The target is a TerB family tellurite resistance protein from Campylobacterales, or possibly one domain of it. The binding site is mostly helical, with a hydrophobic stretch flanked by charged side chains.

Target sequence: MIKKIRRKIKKVFRELLLYHHSSLEYRAKVLTLVVGVNQEIRPCEKELLYAIACEIYDNDEERAEILVEAVMEYFDKIISDNGLNFDHLVFQIEKETKAVKRFSDKINIDALNKFQSCIDNEEDRVYQQRVIAYLASLKEKYGSV

Starting design, a 94-residue minibinder: SLEAIFAEALKKANPIQRRALKALERIFKKIQEQREETGDIPQKNYEMLIEMEALFDDAMAGEDGNEEAWKKLLRFMVKKGKENLGLDLEELLN

A model of the two together, with the target as the first chain:
């Protein structure tokens, strides 16, 4: 009896712990789409990325570093063509935004627009704007009350 | 459901297990409510869940007389439930 109850309670722990992990991974994918669109992450963009991560996690530097590391890992896979490309990342983000309640709330357009200040090249800035506009449309399409 | 799991657990719980299980259920409920409202589980609550699971495992690994492991779990939940979730669980210490 108590062993069966132990298993059920352990399942609740694991569900909550997995939810936390998937939330971080989703945020990392969204950020990677924005900062990775031009095939480089500028030093200015990396500093902003850390600042935004600290804001998300209430200045928990360890957790912010984990988010930034996840972004860099997704980016490295894209530029090295190692099992992830930009279009695949777009598909994953759209699928997850549709599938998971309130993930659209994790798309912070005001925060994403800050990256625009890091780009001097007009063509690169326009490409990033288009990605941010796509994310804004996704947020509107799947946003719920 | 969470309520069904804990109702069944309480049927065979001794007094300290009963108090710890009540605290655990309240913490799970609060975290699930926050998740539903915000779409997130804050890092501090994630860290609390990791430690709660470790202490729960210790308490469950003992035989029925492992009162000290259950008390340790209960004290942790009362402290962190207040700090992280604003829950008043102190009456369960007695």
């Amino acid at each position: 009896m108590i062993k069966k109850i132990r298993r059920k309670i352990k399942k609740v722990f694991r569900e909550l712990l997995l939810y936390h992990h998937s939330s971080l991974e989703y945020r990392a994918k969204v950020l990677t789409l924005v900062v990775g669109v031009n095939q480089e992450i500028r030093p200015c963009e990396k500093e902003l990325l850390y600042a935004i991560a600290c804001e998300i996690y209430d200045n928990d530097e360890e957790r912010a570093e984990i988010l930034v590391e996840a972004v860099m890992e997704y980016f490295d896979k894209i530029i090295s063509d190692n099992g992830l490309n930009f279009d695949h990342l777009v598909f994953q983000i759209e699928k997850e935004t549709k599938a998971v309640k309130r993930f659209s709330d994790k798309i912070n357009i005001d925060a994403l627009n800050k990256f625009q200040s890091c780009i001097d090249n007009e063509e690169d800035r326009v490409y990033q704007q288009r990605v941010i506009a796509y994310l804004a449309s996704l947020k509107e399409k799947y946003g719920s009350v | 459901s969470l309520e069904a799991i804990f109702a069944e657990a309480l049927k065979k719980a001794n007094p300290i297990q009963r108090r710890a299980l009540k605290a655990l259920e309240r913490i799970f409920k609060k975290i699930q409510e926050q998740r539903e409202e915000t779409g997130d589980i804050p890092q501090k609550n994630y860290e609390m869940l990791i430690e709660m699971e470790a202490l729960f495992d210790d308490a469950m690994a003992g035989e029925d007389g492992n009162e000290e492991a259950w008390k340790k779990l209960l004290r942790f939940m009362v402290k962190k439930g207040k700090e992280n979730l604003g829950l008043d669980l102190e009456e369960l210490l007695n």

The hydrophobic stretch comprises target Ile9, Val12, Phe13, Leu16 and Leu17, with Tyr19 and His20 just beyond. All structures here, and all calls on whether binding rises, falls or holds, come from computation rather than measurement. Each round mutates the incumbent, the best binder so far, and is compared with it.

## Round 1: Q32Y

Binder Gln32, in helix 2, only grazes target Val12 and Leu16. Q32Y is predicted to be neutral, so it is not kept. The tyrosine packs against both, and also contacts and hydrogen-bonds to target Glu15, yet this extra contact brings no evident gain.

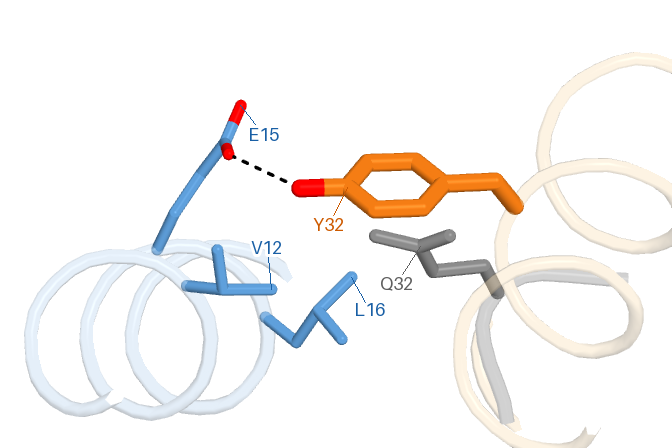
Q32Y beside target Val12, Glu15 and Leu16, with the old side chain gray, the new one orange and target residues blue. Dashes in these pictures mark polar contacts in a single prediction; the discussion ignores those that don't recur across predictions.

## Round 2: E8M

In helix 1, binder Glu8 packs on target Ile5 and forms a salt bridge with target Lys8. E8M scores below the incumbent and is dropped. Methionine keeps the packing but loses the bridge, while binder Glu53 gains one to target Arg14. Position 8 may simply suit a charged side chain better than a greasy one.

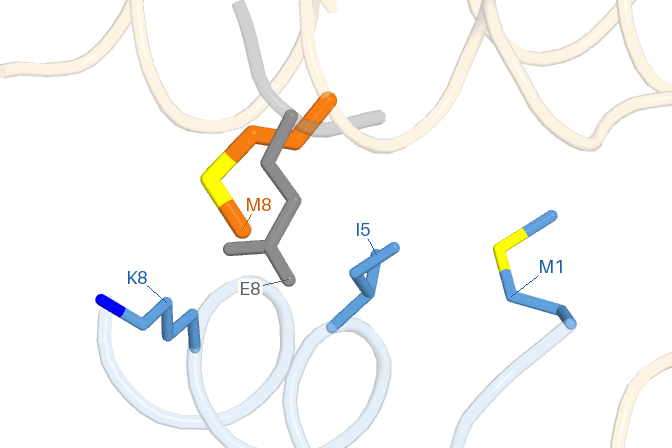
E8M with target Met1, Ile5 and Lys8.

## Round 3: E8Y+D40E+E53Y

Besides Glu8, this changes binder Asp40, a loop residue bonded to target Ser23 and Arg27, and Glu53 in helix 3, which pairs with target Lys10 and packs on Phe13. Predicted binding is reduced, and the starting design stays.

Tyr8 packs on target Ile2 and Ile5, Glu40 switches to target Lys106, and Tyr53 keeps its packing and hydrogen-bonds to target Arg14. The original salt bridges at these positions are gone, but no single mutation can be blamed.

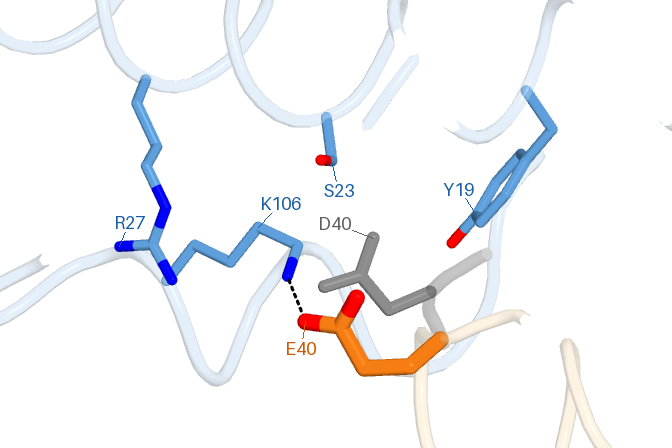
D40E, from the triple mutant, with target Tyr19, Ser23, Arg27 and Lys106.

## Round 4: D40E+Y46A+I50L

Binder Asp40 again starts beside target Ser23 and Arg27. In helix 3, Tyr46 lies on target Leu17 and His20, while Ile50 hardly reaches Leu17. The combination is predicted to be beneficial and becomes the incumbent.

This time Glu40 keeps both of aspartate's partners and adds a salt bridge to target Lys106. Ala46 retains the His20 contact, and Leu50 packs on Leu17. Longer reach in the loop and a better fit along the helix are both plausible, but their contributions cannot be separated.

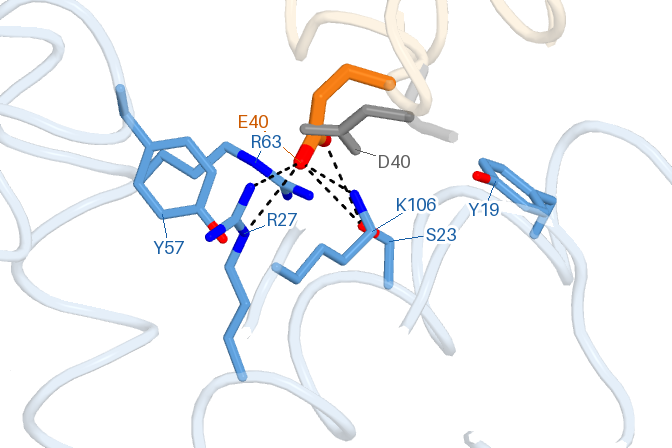
D40E, from the triple mutant, with target Ser23, Arg27, Lys106 and their neighbors.

## Round 5: E47R

Binder Glu47, in helix 3, sits close to the like-charged target Glu62. E47R scores above the incumbent and is carried forward. Arginine forms a salt bridge with Glu62, so turning repulsion into attraction is the likely reason. The gain comes despite the binder losing hydrogen bonds to target Ser23 and Arg102.

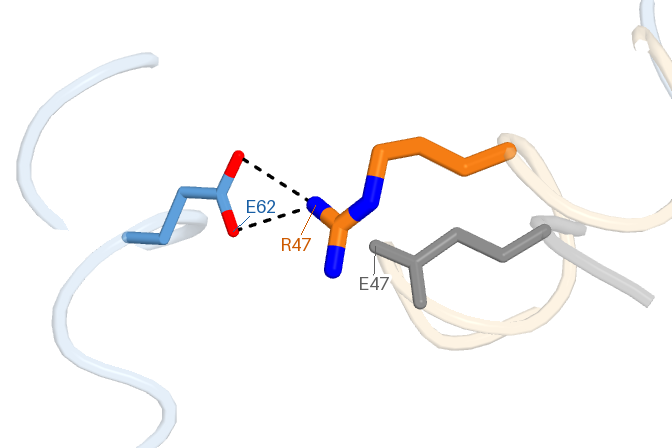
E47R with target Glu62.

## Round 6: R35A

In helix 2, binder Arg35 packs on target Tyr19 and forms a salt bridge with target Glu15. With R35A, predicted binding is improved, and the mutation is kept.

Alanine gives up the bridge but still packs on Tyr19, and there is now a backbone hydrogen bond to it, while that of binder Gly39 is lost. A small side chain may let the helix settle more comfortably against the ring.

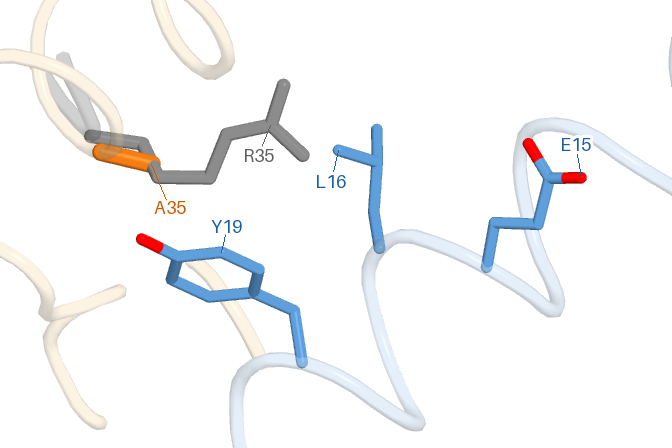
R35A with target Glu15, Leu16 and Tyr19.

## Round 7: A9G

Binder Ala9, in helix 1, makes only glancing contact with target Ile5. A9G leaves predicted binding unchanged and is not adopted. Glycine just brushes target Ile2 and Ile5, which suggests the methyl group contributes little.

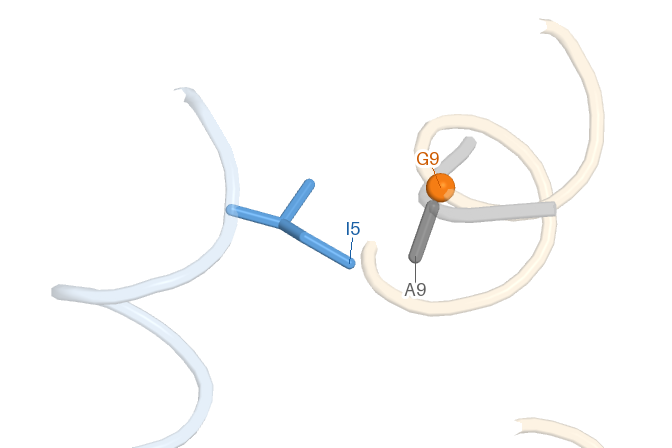
A9G with target Ile5.

## Round 8: A9L

The same Ala9, at the fringe of target Ile5, now becomes leucine. This is predicted to be neutral, and alanine stays. Leucine packs on target Ile5 and Ile9, but with smaller and larger residues faring alike, the position seems permissive.

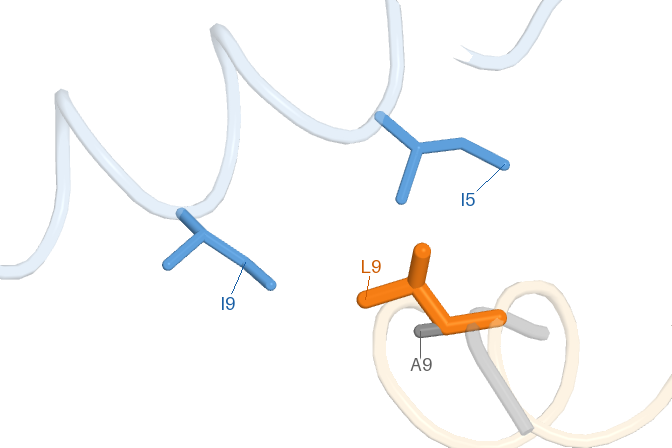
A9L with target Ile5 and Ile9.

## Round 9: F56M

Binder Phe56, in helix 3, rests against target Arg6, Ile9, Lys10 and Phe13. F56M scores level with the incumbent, which stands. Methionine packs only on Ile9, and binder Asp57 stops packing on Lys10. The ring apparently matters less than its contacts suggest.

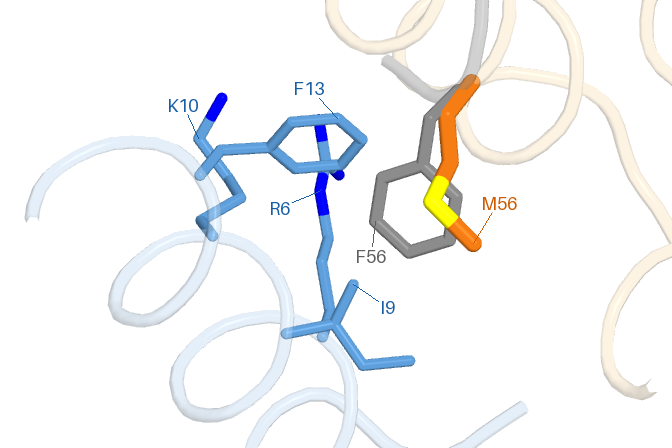
F56M with target Arg6, Ile9, Lys10 and Phe13.

## Round 10: F56S

Serine now replaces Phe56 in that same patch. Predicted binding is unchanged, and the incumbent remains. Ser56 scarcely reaches target Phe13, but binder Met60 gains packing on target Ile9 and a backbone hydrogen bond to Arg6, while binder Glu53 pairs with target Arg14. These neighbors may compensate.

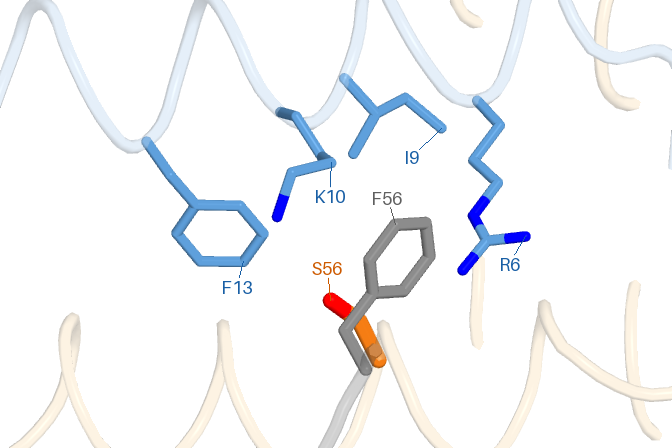
F56S with target Arg6, Ile9, Lys10 and Phe13.

## Round 11: F56Y

F56Y adds a hydroxyl to the ring lying between target Arg6 and Phe13. It is predicted to be neutral and is set aside. Tyrosine reaches target Met1 and hydrogen-bonds to the Arg6 backbone, to no clear benefit. Position 56 appears to tolerate quite different sizes and polarities.

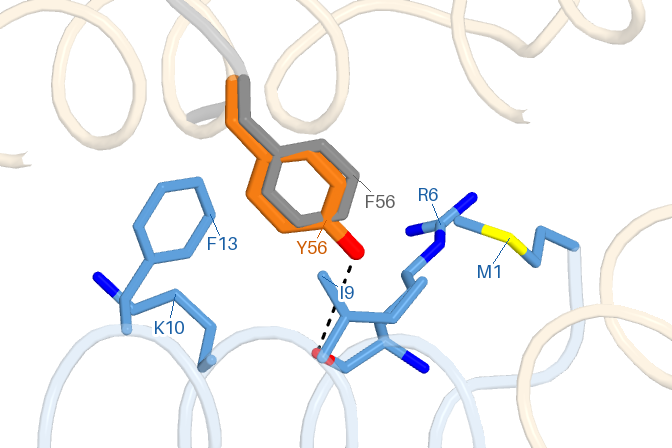
F56Y with target Met1, Arg6, Ile9, Lys10 and Phe13.

## Round 12: E8K

This reverses the charge of binder Glu8, which touches target Ile5 and pairs with target Lys8. E8K scores about the same as the incumbent and is not kept.

The new lysine faces a like charge on the target's Lys8, so the salt bridge looks dispensable. Its loss alone is therefore a poor explanation for round 2. A preference for polar side chains fits both results, although the incumbents differ.

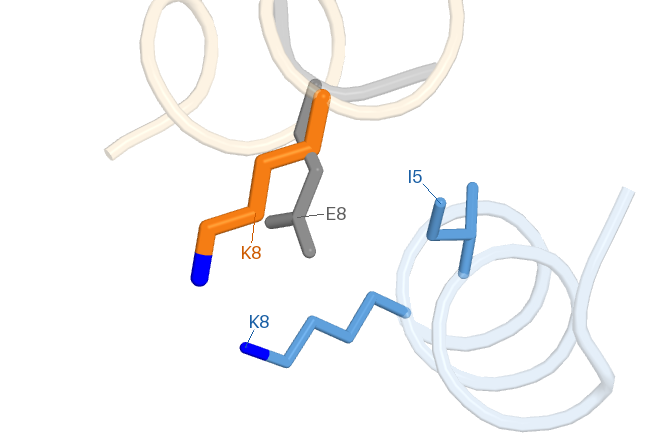
E8K with target Ile5 and Lys8.

## Round 13: E53M

Binder Glu53 forms a salt bridge with target Lys10 and packs on Phe13. E53M is predicted to be neutral, so glutamate stays. Methionine packs on both residues, perhaps making up in nonpolar contact what it loses in charge pairing.

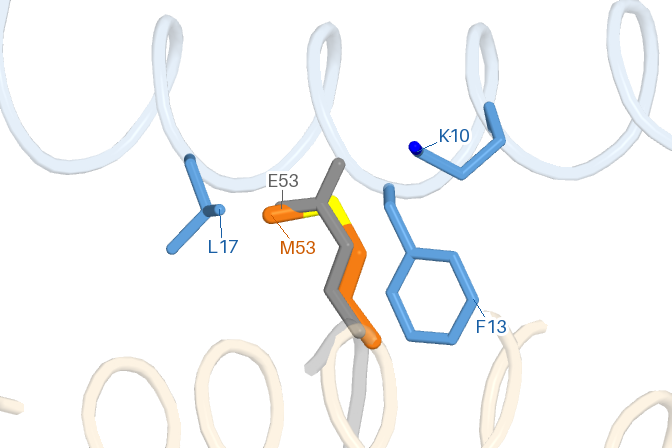
E53M with target Lys10, Phe13 and Leu17.

## Round 14: M52I

Binder Met52, in helix 3, leans on target Phe13. With M52I, predicted binding is unchanged and the incumbent holds. Isoleucine makes the same contact, suggesting that either hydrophobic shape serves.

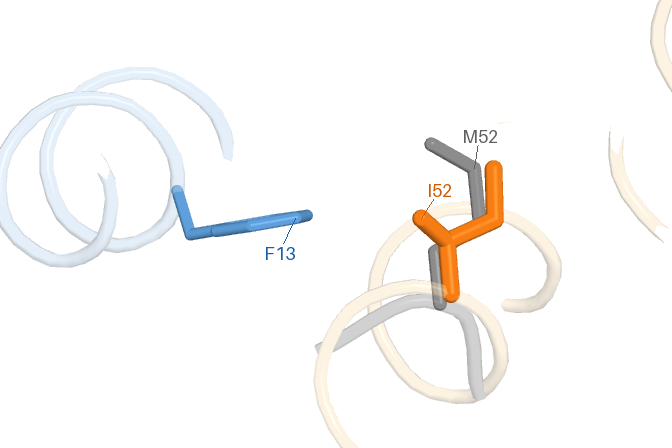
M52I with target Phe13.

## Round 15: A35I

Binder Ala35 packs on target Tyr19, with a backbone hydrogen bond to it. A35I is predicted to be deleterious and is discarded. Isoleucine still packs there, but the hydrogen bond shifts back to binder Gly39, and binder Gln43 stops packing on target His20. As with arginine, extra bulk probably disturbs the fit.

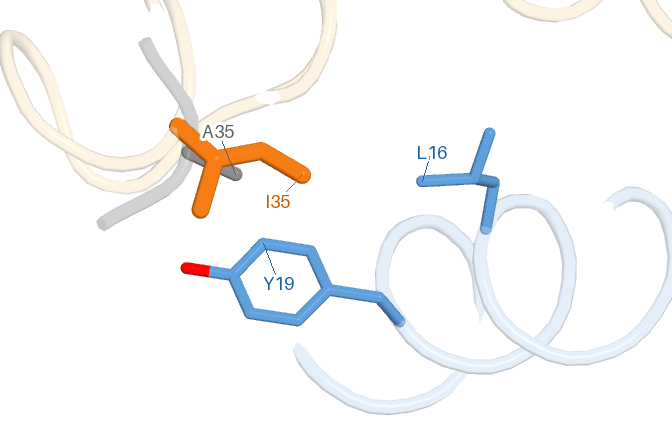
A35I with target Leu16 and Tyr19.

## Round 16: A35M+I41L+F56Y

Binder Ala35 sits on target Tyr19, and Phe56 on the patch around target Ile9. Binder Ile41, in the loop, packs on target Leu16, Tyr19 and His20. The combination scores below the incumbent and is dropped.

Met35 keeps the Tyr19 contacts and adds Leu16, Leu41 loses Tyr19, and Tyr56 again bonds to the target Arg6 backbone. Since F56Y alone is predicted to be neutral, suspicion falls on the other two mutations, though neither is isolated.

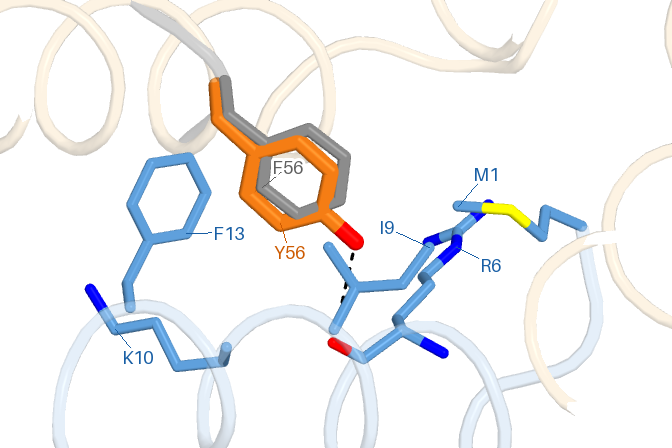
F56Y, from the triple mutant, with target Met1, Arg6, Ile9, Lys10 and Phe13.

## What the target wants

The best design is the round 6 incumbent, R35A+D40E+Y46A+E47R+I50L. It scores far above the start, and its interface is predicted with confidence.

Final design: SLEAIFAEALKKANPIQRRALKALERIFKKIQEQAEETGEIPQKNARMLLEMEALFDDAMAGEDGNEEAWKKLLRFMVKKGKENLGLDLEELLN

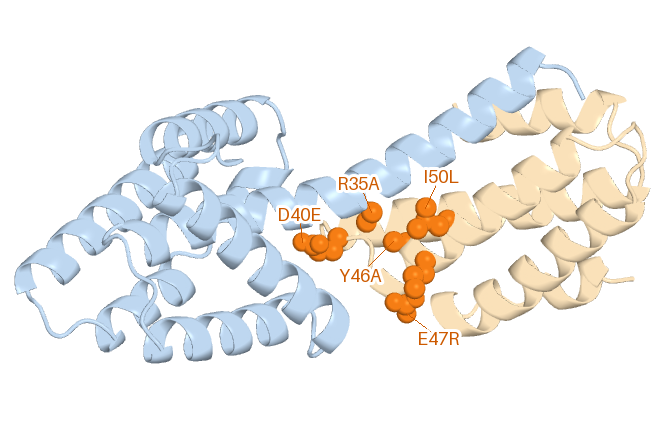
The final complex, with the target pale blue, the binder pale orange and side chains that differ from the start as orange spheres.

In the model, binder Phe6, Leu24, Phe28, Ile31, Ile41 and Leu49 cover the target's hydrophobic stretch, and binder Gln43 hydrogen-bonds to target His20 and Arg63. None of these is mutated alone, so their importance is inferred from contacts.

The predictions most clearly favor a positive residue at binder position 47, opposite target Glu62, and a small one at 35, against target Tyr19. They also favor, as a set, Glu40 reaching target Arg27 and Lys106, Ala46 by target His20 and Leu50 on target Leu17.

Binder positions 9, 32, 52, 53 and 56 accept the single substitutions tried, and added contacts there bring no predicted gain. The predictions argue against an acid at 47, bulk at 35 and, more tentatively, a hydrophobic side chain at 8.